Mutating an antibody Fv against a Dyadobacter F5/8 type C domain protein

The target is an F5/8 type C domain-containing protein from Dyadobacter, and the sequence used may be just one domain of it. The site is a cluster of loops rich in polar and charged side chains, with several aromatic rings among them.

Target sequence: MKKNIFQLMMALVVTASFTGCSDDRIDYPLAAKADRSGWAITAVSSEQGDGSENTGLASAVLDGDVNTIWHTQYDPDHPGFPHWFVVDMKKPNKMISVDLTARQNNKNGFTKFKLEGSANGETWTNLGEFKFVPATITPQSFPVSSATGYQYLKFTALEGLSVHTFLAEMEVFVNE

Starting Fv: VH: EVKLLESGPGLVQPSQTLSLTCTVSGFSLTLYYVSWVRQPPGKGLEWIAAISFNGKTRYNSALKSRLSINRDTSKSQVFLKMNSLQTEDTAIYFCTRADSTDGLEYWGPGTMVTVSS VL: DIQMTQSPPSLSASLGDKVTITCQASQDVKSLVAWYQQKPGKAPRQLIRYAKYLDLGTPSRFSGSGSGRDFSFSISNVASEDIASYYCLQERPTSTFGAGTKLEIK

Predicted starting complex, target first:
């Protein structure tokens, strides 16, 4: 039942009173930020890697710098949605939530996405479909819960405000 | 709030050099690019030049030999110079901010430049 | 350099009409075309980017389509506030405006 407690806590954003557990202790962390060191992008639908300051590659979503971005290709080809990438987290993780941070200097990004998990990089389990607000430059949090640990996480942007899309950061929160 | 404001000499003589300044606020020049667009009286829009967030410049090929675009990111200013002015260079000059790969979303009010002897 | 041939140079429409403006690029510009509205004495306003995506605040009666070299812009249910000049812009890798279309209400 950790998923239900976690989702209730995630849904109680900004309220002074939480309805979760009757336990008055705060020694149970809600989620821990996963250490992304060593993570790799193993596949991507497209990327534009000729930007200044090493921006445009999908690996930018893991580098901790909101001013670098994954940007899908627009030259020589300009593929449309869906746009996706796969992260190898290097070990199984039981995920609780994912934070996405939009590109800071362009409000015309994706508006809908899905997340999928995999133990082997080949068989994928749907972790949810979500709306995203590309004009919001602060992190947006999305509940993801799995009793199974997954090593691979696939992000798929499904639709948006341009032919291409982009993302500045992806962070994963885990329960172990 | 994003704002752009052009400033320039107003009246200049033929053969002189035009110097225009675009002063921006509400965003950093290191994250966005700025373009210059002009419009002669009663005529259409003409894109002139741009400077990207990393300082890379682009120019309208018909005007390139007379143009220079530069910036001072610490002062939030973009500069346009145009050499060898002619009466045909009489126009309203706009500066614009683009979202990095998308169109010209924010515009200044423009500054009129008259080239006349 | 890429040329943008915009047609027609002027339009006269009645309130409630649908009007269509076209732009043809001299080369393939993919979908890198935006559309602008300019009212007299004002700076231009971006309405549409990437051929078909409405900017925030653009009324839904405006639409765009096309890719490659041929692009269209339409106003359905023309209203008096639509009196303006309209321009296409291509954005590969230097930008080029079309010559413009002046819309009047008869």
């Amino acid at each position: 039942m950790k998923k239900n407690i976690f989702q209730l806590m995630m849904a109680l954003v900004v309220t002074a009173s939480f309805t979760g557990c009757s336990d008055d202790r705060i020694d149970y962390p809600l989620a821990a930020k996963a250490d992304r060191s060593g993570w790799a992008i193993t596949a991507v639908s497209s990327e534009q890697g000729d930007g200044s300051e090493n921006t445009g590659l999908a690996s930018a979503v893991l580098d901790g710098d909101v001013n670098t971005i994954w940007h899908t290709q627009y030259d020589p080809d300009h593929p449309g949605f869906p746009h996706w990438f796969v992260v190898d987290m290097k070990k199984p993780n039981k995920m609780i939530s994912v934070d996405l941070t939009a590109r800071q200097n362009n409000k015309n990004g994706f508006t809908k996405f899905k997340l999928e998990g995999s133990a082997n990089g080949e068989t994928w389990t749907n972790l949810g479909e979500f709306k995203f607000v590309p004009a919001t430059i602060t992190p947006q949090s999305f509940p993801v819960s799995s009793a199974t640990g997954y090593q691979y996480l696939k992000f798929t942007a499904l639709e948006g405000l341009s032919v291409h899309t982009f993302l500045a950061e992806m962070e994963v929160f885990v329960n172990e | 709030e994003v704002k752009l404001l052009e400033s320039g000499p107003g009246l200049v003589q033929p053969s002189q050099t035009l110097s225009l300044t675009c002063t921006v606020s509400g965003f950093s020049l290191t994250l966005y690019y700025v373009s210059w667009v002009r419009q002669p009286p009663g005529k259409g829009l003409e894109w002139i030049a741009a400077i990207s967030f990393n300082g890379k410049t682009r120019y309208n090929s018909a005007l390139k030999s007379r143009l220079s675009i530069n910036r001072d990111t610490s002062k939030s200013q973009v500069f346009l110079k145009m050499n060898s002015l002619q009466t045909e260079d009489t126009a309203i000059y706009f500066c614009t901010r683009a979202d990095s790969t998308d169109g010209l979303e924010y515009w200044g009010p423009g500054t009129m430049v008259t080239v006349s002897s | 350099d890429i040329q943008m041939t915009q047609s027609p140079p002027s339009l006269s429409a009645s309130l409630g009409d649908k009007v269509t403006i076209t732009c043809q690029a001299s080369q393939d510009v993919k979908s890198l075309v935006a559309w602008y509205q300019q009212k007299p004495g004002k700076a231009p306003r971006q309405l549409i980017r990437y051929a078909k995506y409405l900017d925030l605040g653009t009324p839904s009666r405006f639409s765009g389509s096309g890719s490659g070299r041929d692009f269209s812009f339409s106003i359905s249910n023309v209203a008096s506030e639509d009196i303006a000049s309209y321009y296409c812009l291509q954005e590969r890798p230097t930008s080029t405006f079309g010559a413009g279309t002046k819309l009047e209400i008869k």

Binder residues are marked HC (heavy chain) or LC (light chain), and unmarked residues belong to the target. Numbering runs sequentially along each chain and follows no antibody scheme. Every structure and binding outcome here is a prediction, with no measurement behind it. Each mutant is made from and compared with the template, the best design so far.

Carrying HC D102L, the binder is predicted to attach less firmly. In the template, HC Asp102 of CDR-H3 hydrogen bonds to Asn106 and Asn108. A leucine side chain cannot bond to these amides, which may be why the mutant has no reliable placement.

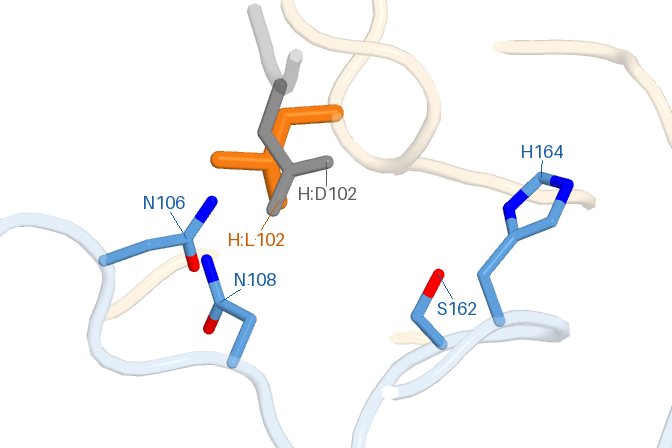
HC D102L near Asn106 and Asn108, with the old side chain gray, the new one orange and target residues blue. These views use one predicted model apiece and draw its polar contacts as dashes; the description keeps to bonds found in a majority of the models.

The combination of HC E105Y, LC L32P and LC Y53D appears detrimental to predicted binding. HC Glu105 of CDR-H3 forms a salt bridge with Lys107, LC Leu32 of CDR-L1 rests on His78, and LC Tyr53 of CDR-L2 lies against Leu161 and Ser162, bonding to the latter's backbone. The mutant's pose is uncertain, and no single mutation can be blamed.

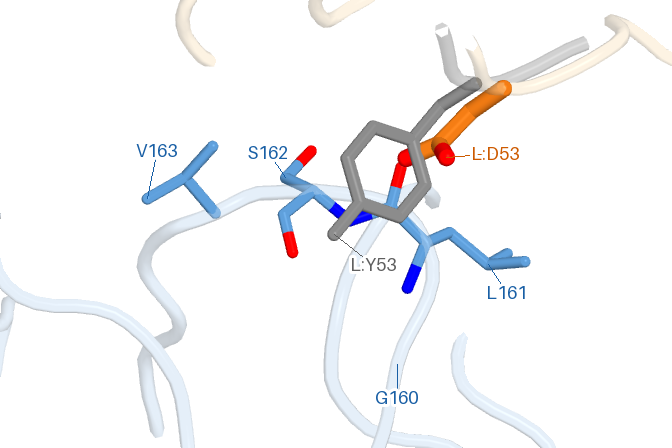
LC Y53D near Leu161, Ser162 and Val163, overlaid on the template's pose.

Set against the template, the mutant with HC D99E, HC S100N and LC Y53N is inferior in computed binding. In CDR-H3, HC Asp99 touches Asn106 and HC Ser100 hydrogen bonds to Arg103. Longer side chains may fit poorly there, or the lost LC Tyr53 ring may matter; the mutant docks too uncertainly to tell.

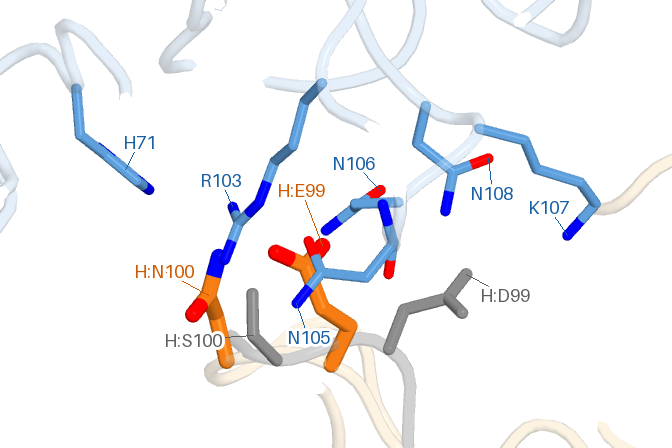
HC D99E and HC S100N near Arg103 and Asn106, overlaid on the template's pose.

Predicted binding after HC F53A: improved. HC Phe53 of CDR-H2 only grazes target Ser52, and alanine makes no lasting contact, so direct contacts do not explain the gain. Removing the ring may let the Fv seat differently, since HC Asp99 now pairs with Arg103. This mutant becomes the template.

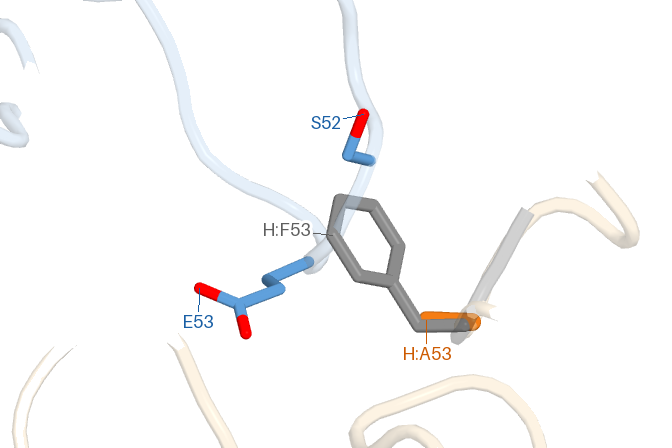
HC F53A near target Ser52 and Glu53, with the earlier binder overlaid on the mutant's pose.

With HC L31D, HC D99G and LC L32F, the binder is expected to hold far less firmly. The mutations replace the leucines resting on target Asn54 and His78, and remove the HC Asp99 carboxylate that engages Arg103 and Asn106. Glycine may also loosen CDR-H3. No dependable pose emerges.

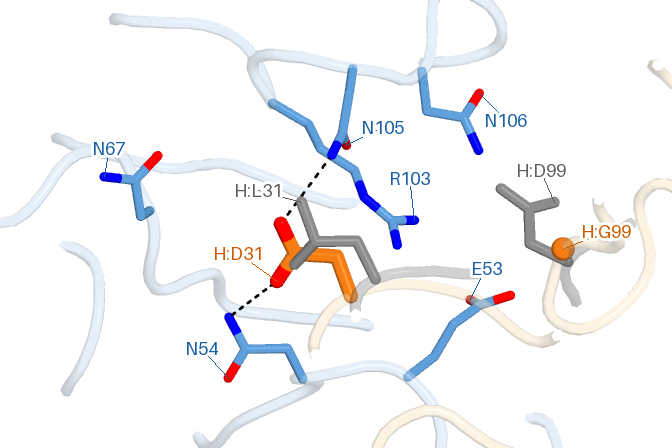
HC L31D and HC D99G near target Asn54, Arg103 and Asn106.

HC D99S alone appears highly detrimental to modelled binding. Serine removes a negative charge close to Glu53, but gives up the salt bridge to Arg103 and may be too short to reach Asn106. The complex becomes ill-defined, suggesting that the aspartate's bonds outweigh the nearby repulsion.

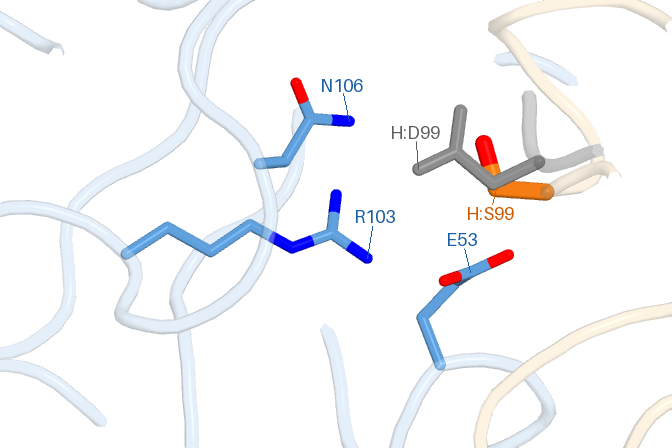
HC D99S among Glu53, Arg103 and Asn106.

Compared with the template, the LC Y53K mutant shows far inferior predicted binding. The tyrosine lies across Leu161, Ser162 and Val163. Flexible, charged lysine is probably a poor substitute for a flat ring on this uncharged stretch, and the mutant cannot be placed with confidence.

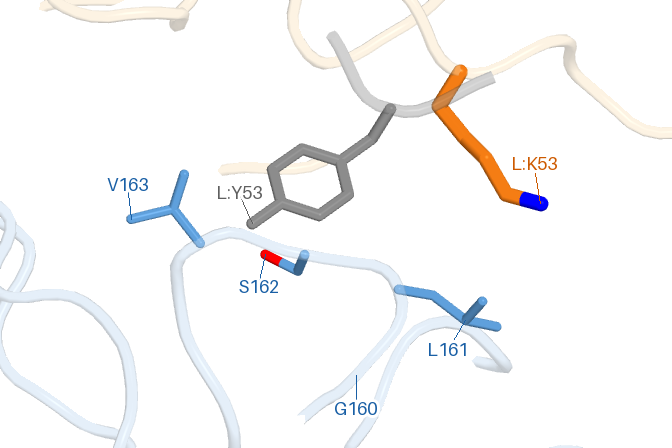
LC Y53K beside Leu161, Ser162 and Val163.

Computed binding after HC S100R, HC T101V and HC E105A: greatly reduced. HC Ser100 bonds to Glu53 and His71 and touches Tyr74, HC Thr101 leans on His164, and HC Glu105 pairs with Lys107. Crowding by arginine and the loss of polar groups are both plausible causes, with no trustworthy pose to separate them.

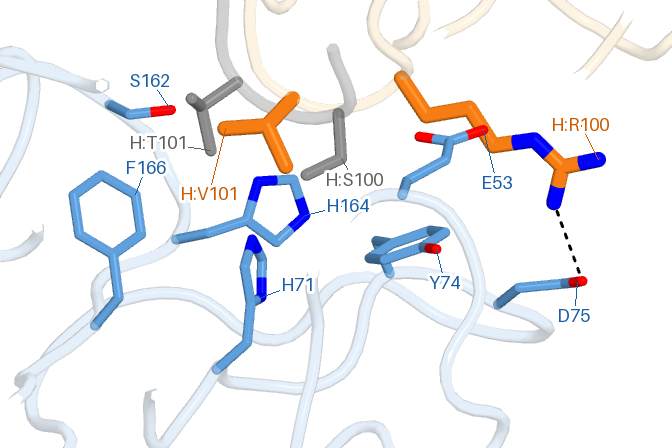
HC S100R and HC T101V near Glu53, His71, Tyr74 and His164.

Carrying HC D99N and HC E105T, the binder is predicted to attach much less firmly. Neutral side chains cannot keep the salt bridges to Arg103 and Lys107, and the docking becomes unreliable. Asparagine nearly preserves aspartate's shape, so lost charge is a likely cause, though each position's share is unknown.

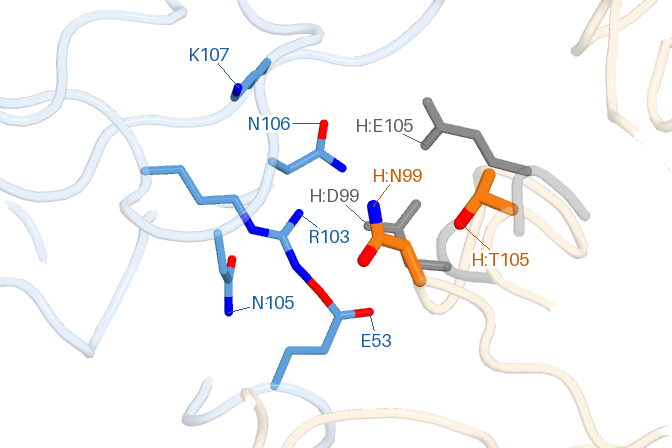
HC D99N and HC E105T near Arg103, Asn106 and Lys107.

HC T101R appears harmful to predicted binding. The compact threonine sits against His164. A long, positive arginine probably struggles to fit among the neighboring rings and close to Arg103, although the mutant yields no clear pose to confirm this.

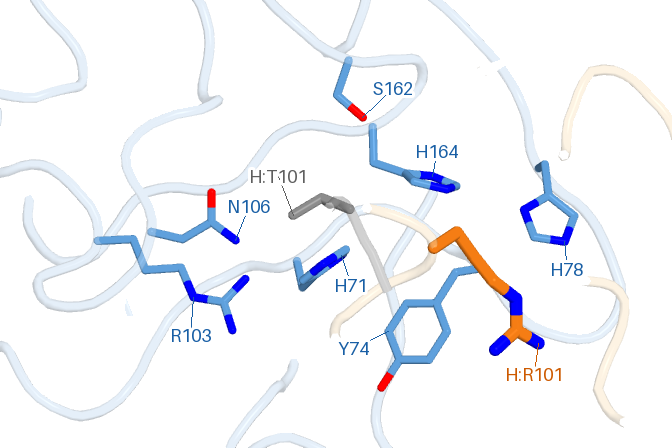
HC T101R near His71, Tyr74, Arg103 and His164, overlaid on the template's pose.

Set against the template, the HC S100P mutant is superior in modelled binding. Serine's hydrogen bonds to Glu53 and His71 disappear, while proline nestles against Glu53 and Tyr74. Its small ring may stiffen CDR-H3 in a suitable shape, more than repaying the lost bonds. The mutation joins the template.

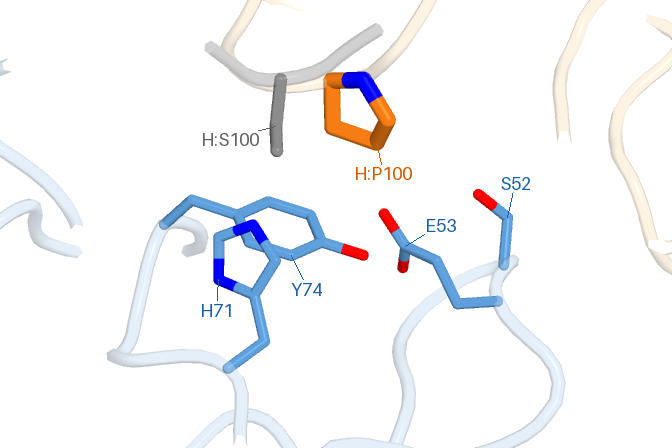
HC S100P beside Glu53, His71 and Tyr74.

Predicted binding after HC P100N and LC Y53R: sharply reduced. The proline against Glu53 and Tyr74 and the tyrosine against Ser162 and Val163 both give way to more flexible polar side chains. Either loss of packing could account for the poorly defined complex.

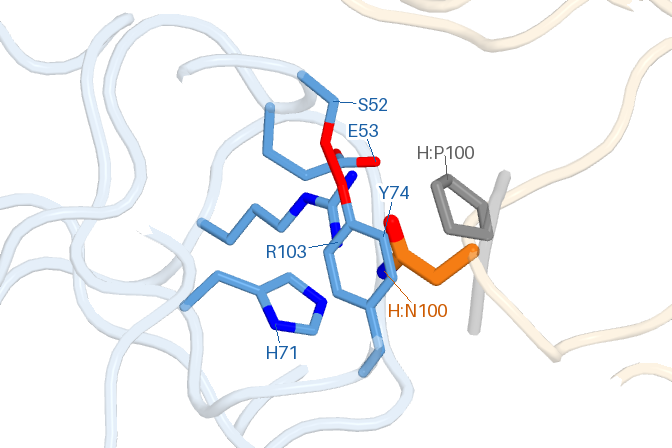
HC P100N near Glu53, His71 and Tyr74.

With HC F27I, HC A53E and HC D102K, the binder is expected to attach far less firmly. HC Phe27 only brushes Asn105, HC Ala53 now touches target Glu53, and HC Asp102 bonds to Asn106 and Asn108. The new glutamate may repel target Glu53, and lysine cannot accept hydrogen bonds as aspartate does. Without a credible pose, both explanations remain inferences.

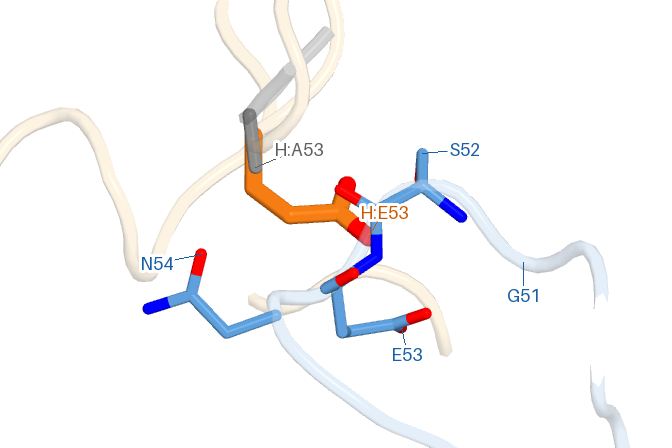
HC A53E near target Ser52 and Glu53, overlaid on the template's pose.

HC Y32F appears detrimental to computed binding. HC Tyr32 of CDR-H1 lies against Arg103 and hydrogen bonds to the backbone of Gln104 and Asn105. Phenylalanine still reaches the target, at Asn105 and Asn106, but makes neither bond, which suggests that the hydroxyl anchors the ring.

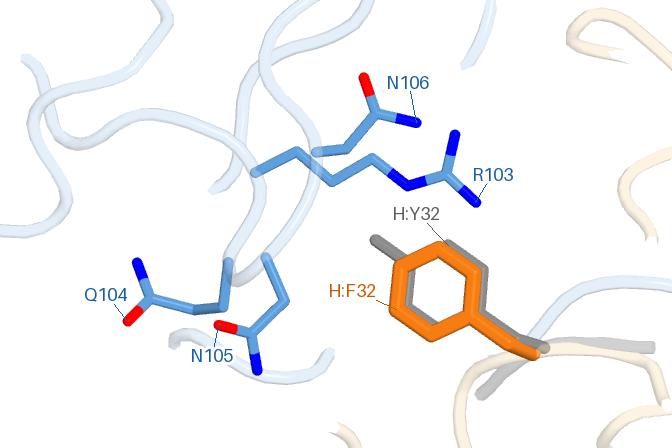
HC Y32F beside Arg103, Gln104, Asn105 and Asn106.

Compared with the template, the mutant with HC Y33G and LC K30S shows far superior predicted binding. HC Tyr33 of CDR-H1 rests on target Ser52 and LC Lys30 of CDR-L1 on His78, whereas their replacements merely skim Glu53 and His78. Elsewhere, HC Asn54 gains contact with target Ser52, and HC Asp102 forms a salt bridge with Arg103. Less bulk may let neighboring loops settle closer, though neither mutation is tested alone. Both enter the template.

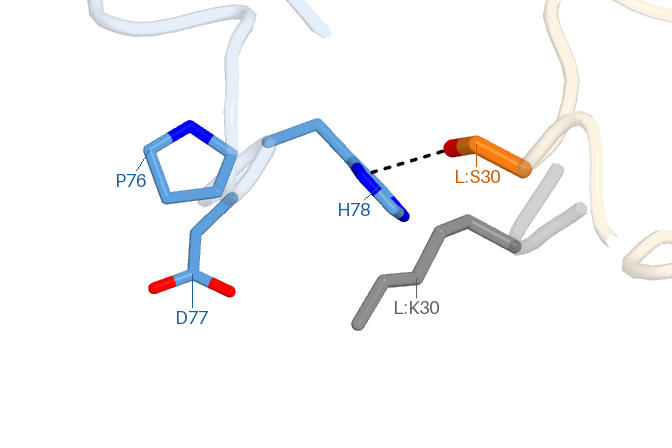
LC K30S near Pro76, Asp77 and His78.

Modelled binding after HC T30R, HC L31N and LC L56I: improved. In CDR-H1, HC Thr30 scarcely reaches the target, while HC Arg30 forms a salt bridge with Asp65, lies along Asn67 and bonds through its backbone to target Asn54. HC Asn31 keeps leucine's contact with Asn67 and trades packing against Ile69 and Gln104 for hydrogen bonds to Arg103 and the Gln104 backbone. LC Ile56 touches Lys107 as leucine does.

Elsewhere, HC Ser52 and HC Pro100 gain contact with target Ser52, and LC Leu32 with Tyr74. HC Ala53 and HC Pro100 leave Glu53, and HC Tyr32 loses its bond to Asn105. The new polar contacts plausibly drive the gain, but no mutation is isolated, and all three are kept.

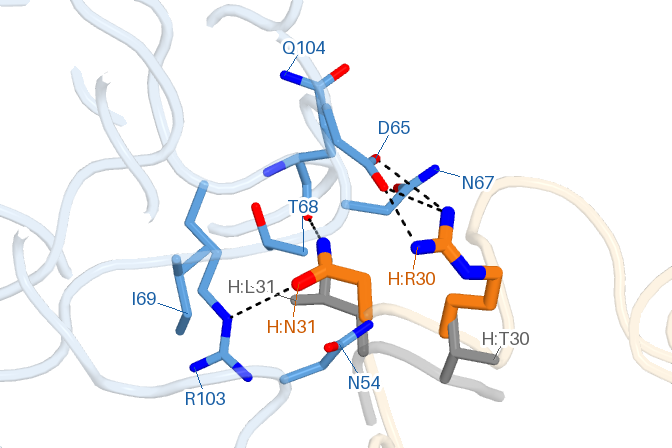
HC T30R and HC L31N near Asp65, Asn67, Arg103 and Gln104.

This last template is the best design overall and is predicted to bind far better than the start, with a confidently modelled interface. It carries HC T30R, L31N, Y33G, F53A and S100P, plus LC K30S and L56I.

Final Fv: VH: EVKLLESGPGLVQPSQTLSLTCTVSGFSLRNYGVSWVRQPPGKGLEWIAAISANGKTRYNSALKSRLSINRDTSKSQVFLKMNSLQTEDTAIYFCTRADPTDGLEYWGPGTMVTVSS VL: DIQMTQSPPSLSASLGDKVTITCQASQDVSSLVAWYQQKPGKAPRQLIRYAKYLDIGTPSRFSGSGSGRDFSFSISNVASEDIASYYCLQERPTSTFGAGTKLEIK

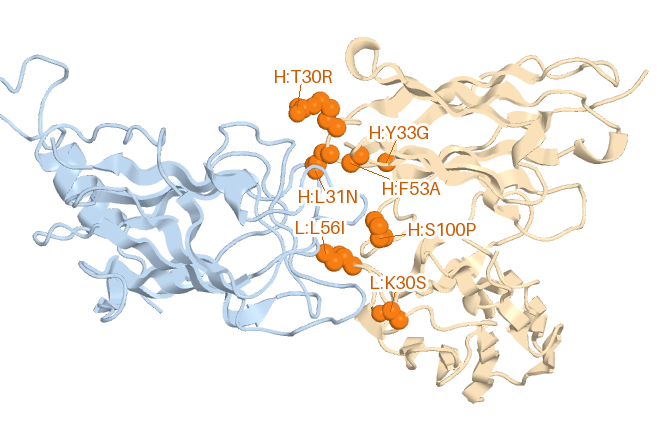
The final complex, with the target pale blue, the binder pale orange and side chains that differ from the start as orange spheres.

For this target, the predictions favor an acidic CDR-H3 facing the loop from Arg103 to Asn108. HC Asp99 pairs with Arg103 and HC Asp102 bonds to Asn106 and Asn108, and single mutants support both. HC Glu105, which ends up bonded to Asn108, is tested only in combinations. Compact HC Pro100 and HC Thr101 suit the surface around Tyr74 and His164. Tyrosine is favored at HC 32, apparently for its hydroxyl, and at LC 53, where its ring covers Ser162 and Val163. LC Arg49, LC Tyr50 and LC Arg92 also line the interface but are never varied.

Around this core, the predictions favor alanine over phenylalanine at HC 53. With the weaker support of grouped mutations, they also favor small residues at HC 33 and LC 30, arginine at HC 30 to reach Asp65, and asparagine at HC 31. They argue against removing the CDR-H3 aspartates, dropping the HC Tyr32 hydroxyl, or placing long positive side chains at HC 101 or LC 53.